# Nanobody substitutions against a bacterial hemerythrin-like domain-containing protein

Target sequence: MAKSDMFRNQHKELLDLVGKITPLLNPQAAKDKSADIRAALTGLAGKITMHLQVEDTVLYVKMLADPKAKATAERFQREMGGIKTALTGYLGKYATPAAIAANPASFIADTQGIIKALGERIKKEESELYALFDTL

Starting nanobody, numbered sequentially rather than by an antibody scheme: QVQLQESGGGLVQPGGSLRLSCAASGFRFILLDFRWYRQAPGEEREFVAFIEFIGLSINYADSVKGRFTISRDNGKNTLYLQMNSLKPEDTAVYFCVAEIDEDRQSWGQGTQVTVSS

The predicted pose of the binder on its target:
Amino acid sequence: MAKSDMFRNQHKELLDLVGKITPLLNPQAAKDKSADIRAALTGLAGKITMHLQVEDTVLYVKMLADPKAKATAERFQREMGGIKTALTGYLGKYATPAAIAANPASFIADTQGIIKALGERIKKEESELYALFDTL
Amino acid sequence: QVQLQESGGGLVQPGGSLRLSCAASGFRFILLDFRWYRQAPGEEREFVAFIEFIGLSINYADSVKGRFTISRDNGKNTLYLQMNSLKPEDTAVYFCVAEIDEDRQSWGQGTQVTVSS
């Protein structure tokens, strides 16, 4: 059992929620299922918030204190700042079912961009950050 | 390392159909980008189709557009290529390729598709 297993399981939960959103990324669903989509976005945002909090209080506390891991941890924290800003703006733009239904094309494109950023971040965390953490 | 196993190749008549499968393991499947490539004897490998991680985007080579469909089943960790309206020019070894990123690719062993009368 690797030290990072809890964080990797949280990633699985995030990706499961993403998997429920992606079939809804079409103009018809954006109009007809905007309330279901909005609820799914709330669940995703909550999971991300909890995941980041656990990383900050457990993973980063340890890695920033270890000379072998500090530089990597600082880089990953800086990169996450940009993702947090993008996610906050996105959730504000699509804060209601009506906002989603009003601009289906924008909603689809923006959501694909957020999902791509999250997926790329998760790839880097699992292949680099967590791998290093497991050695400490 | 991502491990890939293609299957579903074979001999088919012109106008026929085949479905190729590619089972993947060794990395979280939903986060992999996938490509199909093909190589006919004496020719260079040719891009056929691409599907981005999760299923975010799909692209095809012009020569197969409208006839081939790439898809993924993230629950079964399996990539598919549905090939319809097959032509003799589609005869080749077909490879699935998994990418974590630009620098980390894994190739399958390939499966032969032969379109002949």
């Amino acid at each position: 059992m690797a030290k990072s297993d809890m964080f990797r399981n949280q990633h699985k939960e995030l990706l499961d929620l993403v998997g429920k959103i992606t079939p809804l990324l079409n103009p018809q669903a954006a109009k007809d299922k905007s309330a279901d989509i909005r609820a799914a976005l709330t669940g995703l945002a909550g999971k991300i918030t909890m995941h980041l909090q656990v990383e900050d209080t457990v993973l980063y506390v340890k890695m920033l204190a270890d000379p072998k891991a500090k530089a990597t941890a600082e880089r990953f924290q800086r990169e996450m700042g940009g993702i947090k800003t993008a996610l906050t703006g996105y959730l504000g733009k699509y804060a209601t079912p009506a906002a989603i239904a009003a601009n289906p094309a924008s909603f689809i494109a923006d959501t694909q961009g957020i999902i791509k950023a999250l997926g790329e971040r998760i790839k880097k965390e699992e292949s680099e950050l967590y791998a290093l953490f497991d050695t400490l | 390392q991502v491990q890939l196993q293609e299957s579903g190749g074979g001999l088919v008549q012109p106008g026929g159909s085949l479905r190729l499968s590619c089972a993947a393991s060794g990395f979280r499947f939903i986060l992999l980008d996938f490509r199909w490539y093909r190589q006919a004897p004496g020719e260079e490998r040719e891009f056929v189709a691409f599907i981005e991680f999760i299923g975010l985007s799909i692209n095809y080579a012009d020569s197969v557009k409208g006839r081939f469909t790439i898809s993924r089943d993230n629950g079964k960790n399996t990539l598919y290529l549905q090939m319809n309206s097959l032509k003799p020019e589609d005869t080749a070894v077909y490879f699935c390729v998994a990418e974590i990123d630009e620098d980390r690719q894994s190739w399958g062993q390939g499966t032969q598709v032969t379109v002949s009368s």

All structures here are computed models, and all binding outcomes are predictions drawn from them, not measurements.

## Design 1: L31W

Binder L31, in CDR1, lies against target L15, G119, I122 and K123, and its backbone hydrogen-bonds to K123. Applied to the starting baseline, L31W is predicted to strongly disfavor binding. The model cannot place this variant reliably, probably because tryptophan is too bulky for the space leucine fills.

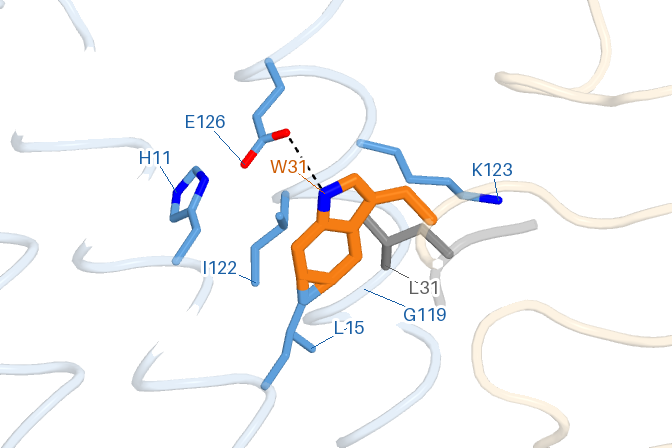
L31W near target L15, G119, I122 and K123, with the old side chain in gray, the new one in orange and target residues in blue. Throughout, dashed lines are the polar contacts of just the one model drawn; some don't hold up in repeat predictions, and the text doesn't count them.

## Design 2: I100L

Binder I100, in CDR3, makes a backbone hydrogen bond to target K123. The predicted verdict on I100L is that binding holds about steady. Leucine only grazes K123, and binder L31 loses contact with target G119, apparently at little cost. The baseline stays.

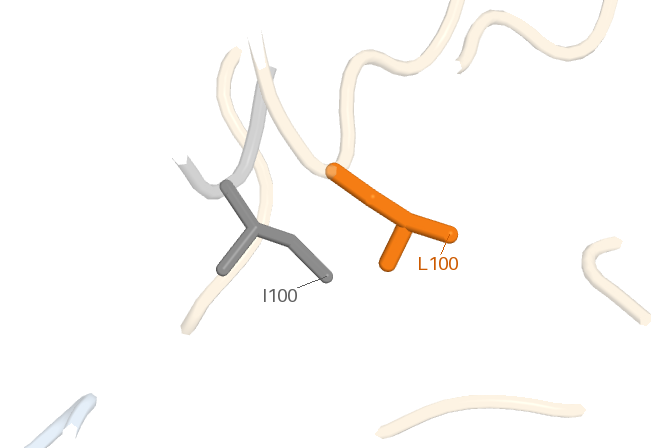
I100L, with no target residue near enough to be drawn.

## Design 3: R28S

Binder R28, in CDR1, lies along target K12 and L15, hydrogen-bonds to the R8 backbone and forms a salt bridge with E126. For modeled binding, R28S is harmful. Serine keeps no consistent contact, likely being too short to reach. Binder E52 also ends up near the like-charged target E120.

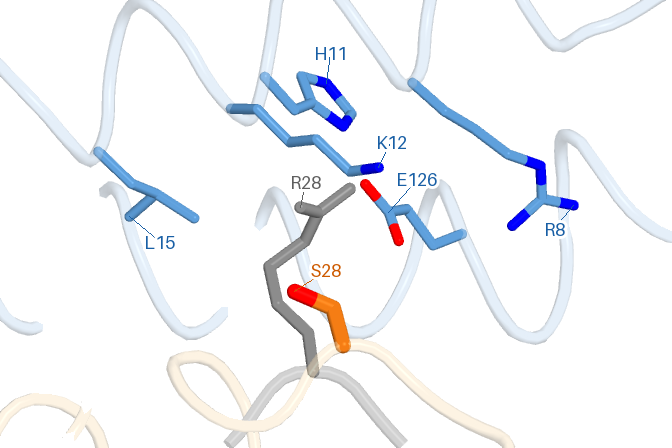
R28S beside target R8, K12, L15 and E126.

## Design 4: E52D

Binder E52, in CDR2, forms a salt bridge with target K116. The E52D variant's predicted affinity is lower than the baseline's. The bridge survives, but binder I54 loses target V18, and binder L56 loses I115 and K116. The shorter acid may have to shift the loop to reach its partner.

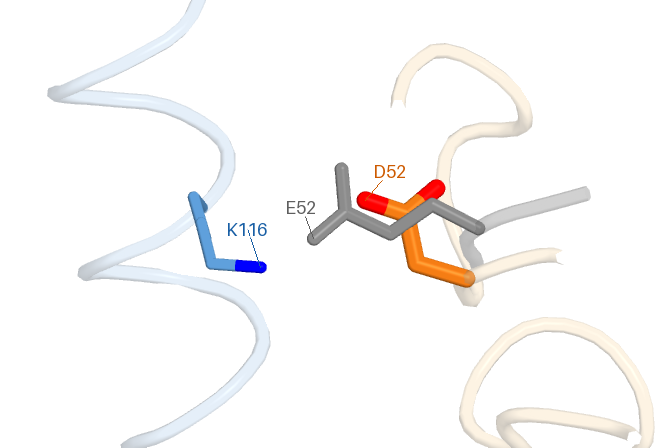
E52D beside target K116.

## Design 5: L31Y

This substitution returns to the binder leucine seated among target L15, G119, I122 and K123. Applied to the baseline, L31Y heavily disfavors predicted binding. As with tryptophan, no dependable complex emerges, suggesting that the site lacks room for a large aromatic ring.

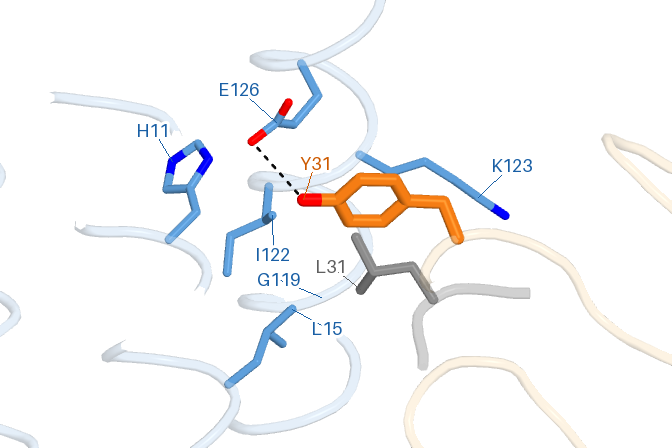
L31Y among target L15, G119, I122 and K123.

## Design 6: D33K

Binder D33, in CDR1, only brushes target K123. The computed binding verdict for D33K is essentially no change. Lysine skims E120 and K123, probably too loosely for the charge reversal to matter. D33 is retained.

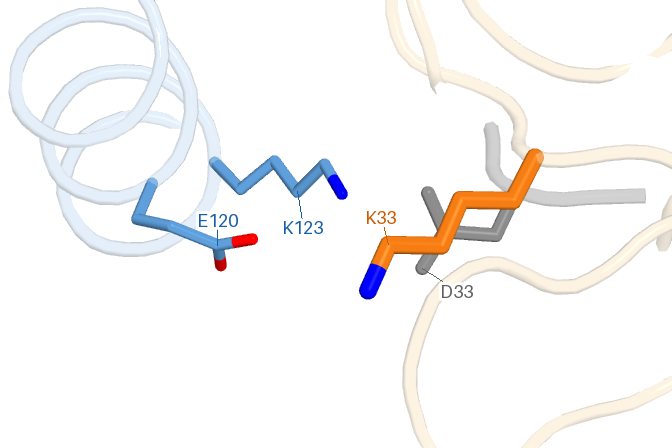
D33K near target E120 and K123.

## Design 7: R28Y

Tyrosine replaces the binder arginine that contacts target R8, K12, L15 and E126. For predicted binding, R28Y is beneficial, and it enters the baseline. Y28 rests against K12, L15 and E126 and hydrogen-bonds to E126. A broad ring with a polar tip plausibly suits this mixed surface, without putting positive charge beside K12. The gain comes despite losing the salt bridge, the R8 bond, and the contacts of binder I54 with V18 and L56 with I115.

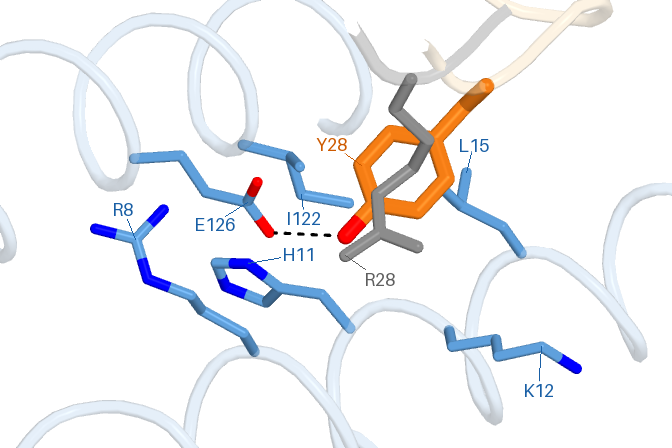
R28Y beside target R8, K12, L15 and E126.

## Design 8: I100Y

In the new baseline, binder I100 leans on target K123 as well as bonding to it through the backbone. The I100Y variant's expected affinity is far lower. Its position on the target is uncertain, so no contacts can be trusted, though the ring may crowd the K123 region.

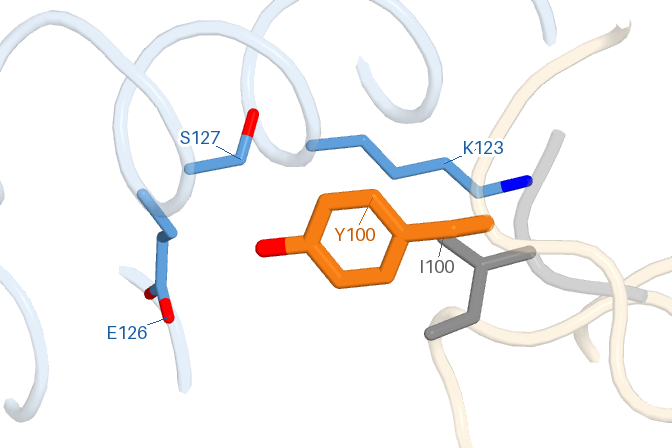
I100Y near target K123, E126 and S127.

## Design 9: F27W

Binder F27, in CDR1, rests against target K123. Applied to the baseline, F27W is about binding-neutral in the model and is not adopted. Tryptophan meets K123 only lightly, binder F53 gains contact with E120 and K123, and binder E52 approaches the like-charged E120. These changes may offset one another.

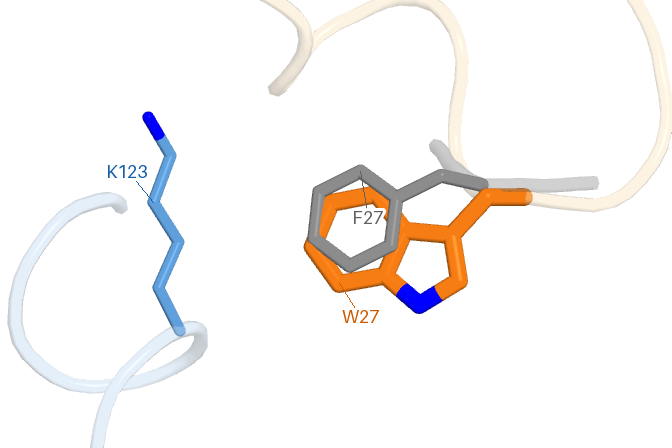
F27W beside target K123.

## Design 10: I100L

Leucine again replaces the binder isoleucine that contacts and hydrogen-bonds to target K123, now with Y28 present. The predicted verdict is worsened binding. L100 only skims K123 and S127, although binder F27 gains E126 and F53 gains E120 and K123. The same substitution was neutral earlier, perhaps because isoleucine then had no close side-chain fit to lose.

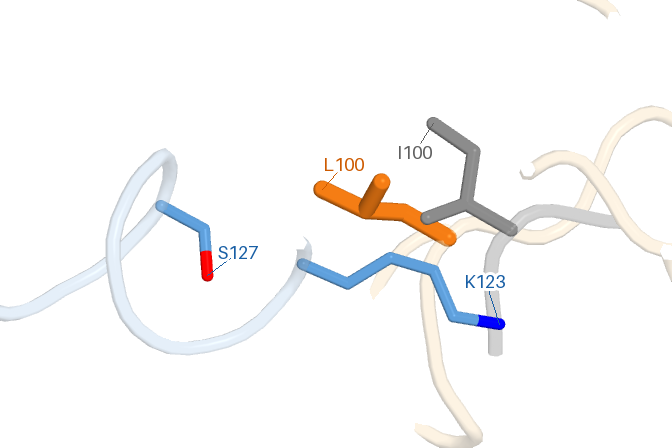
I100L near target K123 and S127.

## Design 11: I54A

Binder I54, in CDR2, sits against target T22 and I115. For modeled binding, I54A is highly beneficial, and it joins R28Y in the baseline. Alanine makes only glancing contact with those residues, while neighboring binder F53 gains I115 and E120. Removing bulk probably lets the loop settle and seats the phenylalanine better.

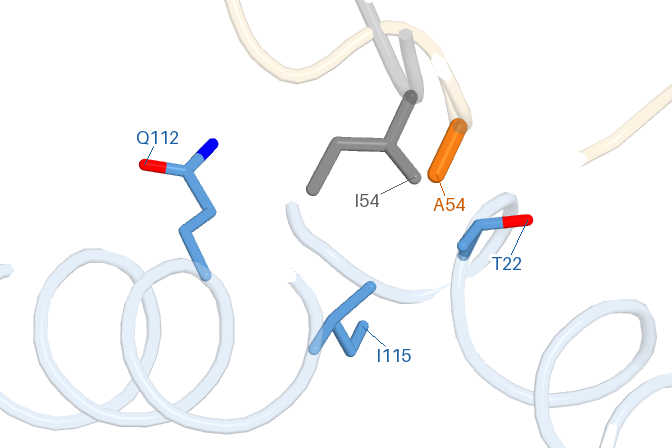
I54A near target T22, Q112 and I115.

## Design 12: F53P

Binder F53 now covers target I115, K116, G119 and E120. The F53P variant's computed affinity is far below the baseline's. Proline has no lasting contact, and a new one between binder F27 and target K123 does not compensate. Losing the ring is the likely cause, and proline may also distort CDR2.

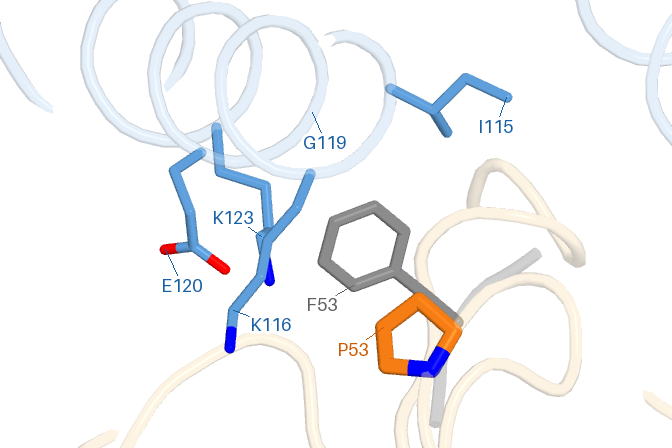
F53P facing target I115, K116, G119, E120 and K123.

## Design 13: L56A

Binder L56, in CDR2, touches target Q112, I115 and K116. Applied to the baseline, L56A favors predicted binding and is carried forward with R28Y and I54A. A56 keeps only Q112, but binder A54 now nestles against I115 and K116, and the binder G55 backbone hydrogen-bonds to Q112. Again, a smaller side chain seems to let the loop approach the helix.

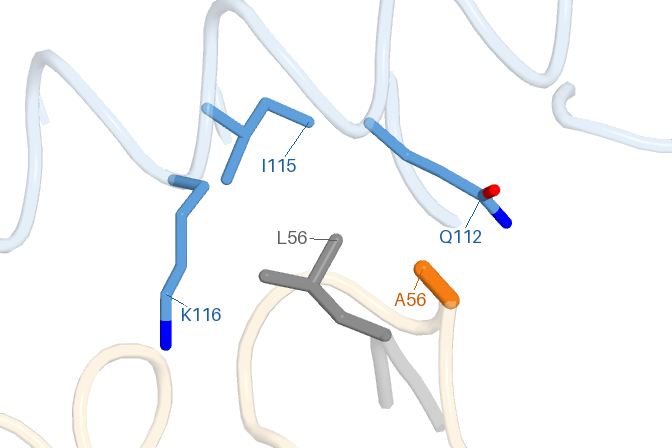
L56A beside target Q112, I115 and K116.

## Design 14: L31P

Binder L31 still contacts target L15, G119, I122 and K123, with its backbone bond to K123 intact. The modeled verdict on L31P is much worsened binding. No trustworthy arrangement is found. Proline is shorter and constrains the backbone, so together with the aromatic variants it suggests that this site depends on leucine's shape.

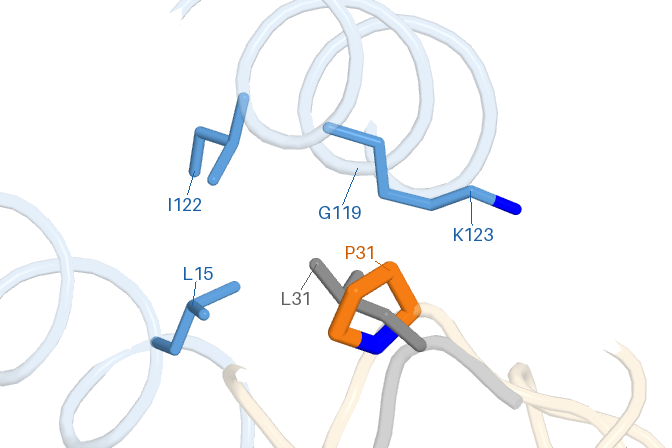
L31P among target L15, G119, I122 and K123.

## Design 15: Y28S

Binder Y28 spans target K12, L15 and E126, hydrogen-bonding to the last. For predicted binding, Y28S is very harmful. Serine just brushes L15, and binder L31 loses target I122. As in R28S, a hydroxyl on a short side chain apparently cannot replace reach and surface area.

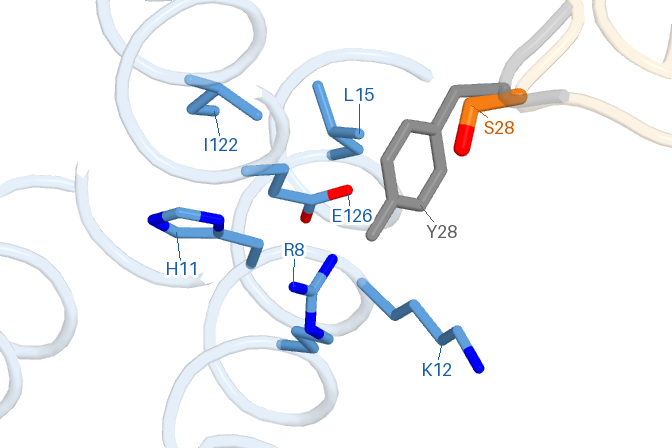
Y28S near target K12, L15, I122 and E126.

## Design 16: F53T

Binder F53 stretches across target I115, K116, G119, E120 and K123. The F53T variant's predicted affinity is much lower than the baseline's. Threonine holds no persistent contact, and the backbone bonds from binder L31 to K123 and G55 to Q112 disappear. Threonine lacks proline's backbone restriction, so the missing ring is the likeliest explanation for both results.

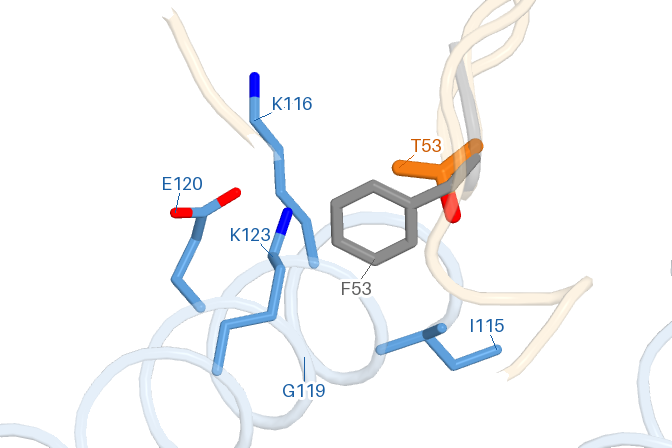
F53T facing target I115, K116, G119, E120 and K123.

## Design 17: E52W

Binder E52 still pairs with target K116. Applied to the baseline, E52W sharply disfavors computed binding. Tryptophan touches K116 but cannot form a salt bridge. Binder A54 also loses I115 and K116, and G55 loses its bond to Q112. Taken with E52D, this suggests that both charge and length help position CDR2.

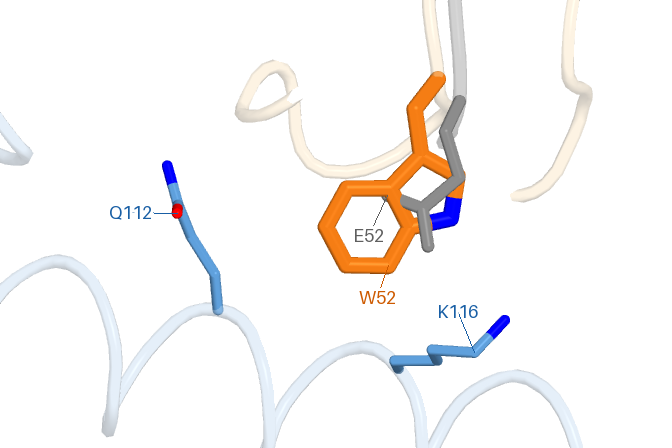
E52W near target Q112 and K116.

## Best design

The best design combines R28Y, I54A and L56A. Its interface is modeled with confidence, and it is predicted to bind far better than the starting nanobody.

Final sequence: QVQLQESGGGLVQPGGSLRLSCAASGFYFILLDFRWYRQAPGEEREFVAFIEFAGASINYADSVKGRFTISRDNGKNTLYLQMNSLKPEDTAVYFCVAEIDEDRQSWGQGTQVTVSS

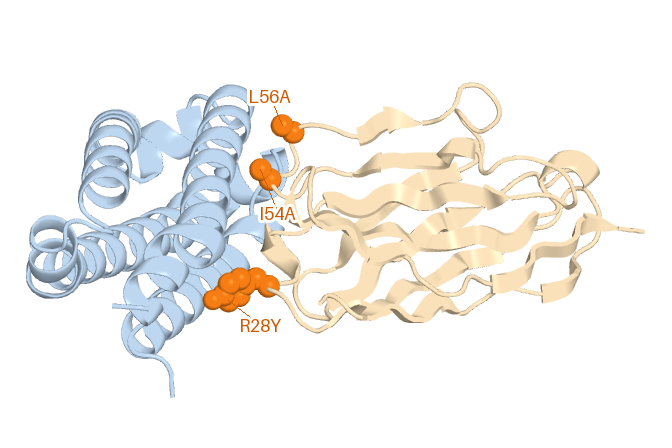
The final complex, with the target in pale blue, the binder in pale orange and side chains that differ from the start as orange spheres.

## What the target wants from a binder

On this helical surface, the predictions favor a close-fitting leucine at binder position 31, among target L15, G119, I122 and K123. Position 28 needs reach, and tyrosine serves best of those tried, covering K12 and L15 while bonding to E126. In CDR3, isoleucine is preferred at 100, against K123.

In CDR2, they favor glutamate at 52 for target K116 and phenylalanine at 53, lying over G119, where the lack of a side chain leaves room for a ring. Small residues at 54 and 56 appear to let this loop lie close, with the G55 backbone bonding to Q112. Binder I30 against target L15 and V18, and framework N74 bonding to T22, also contribute contacts but are untested.

The predictions argue against large aromatics at 31, 52 and 100, proline at 31 and 53, and shortening 28, 52 or 53. The substitutions tried at 27 and 33 make little difference.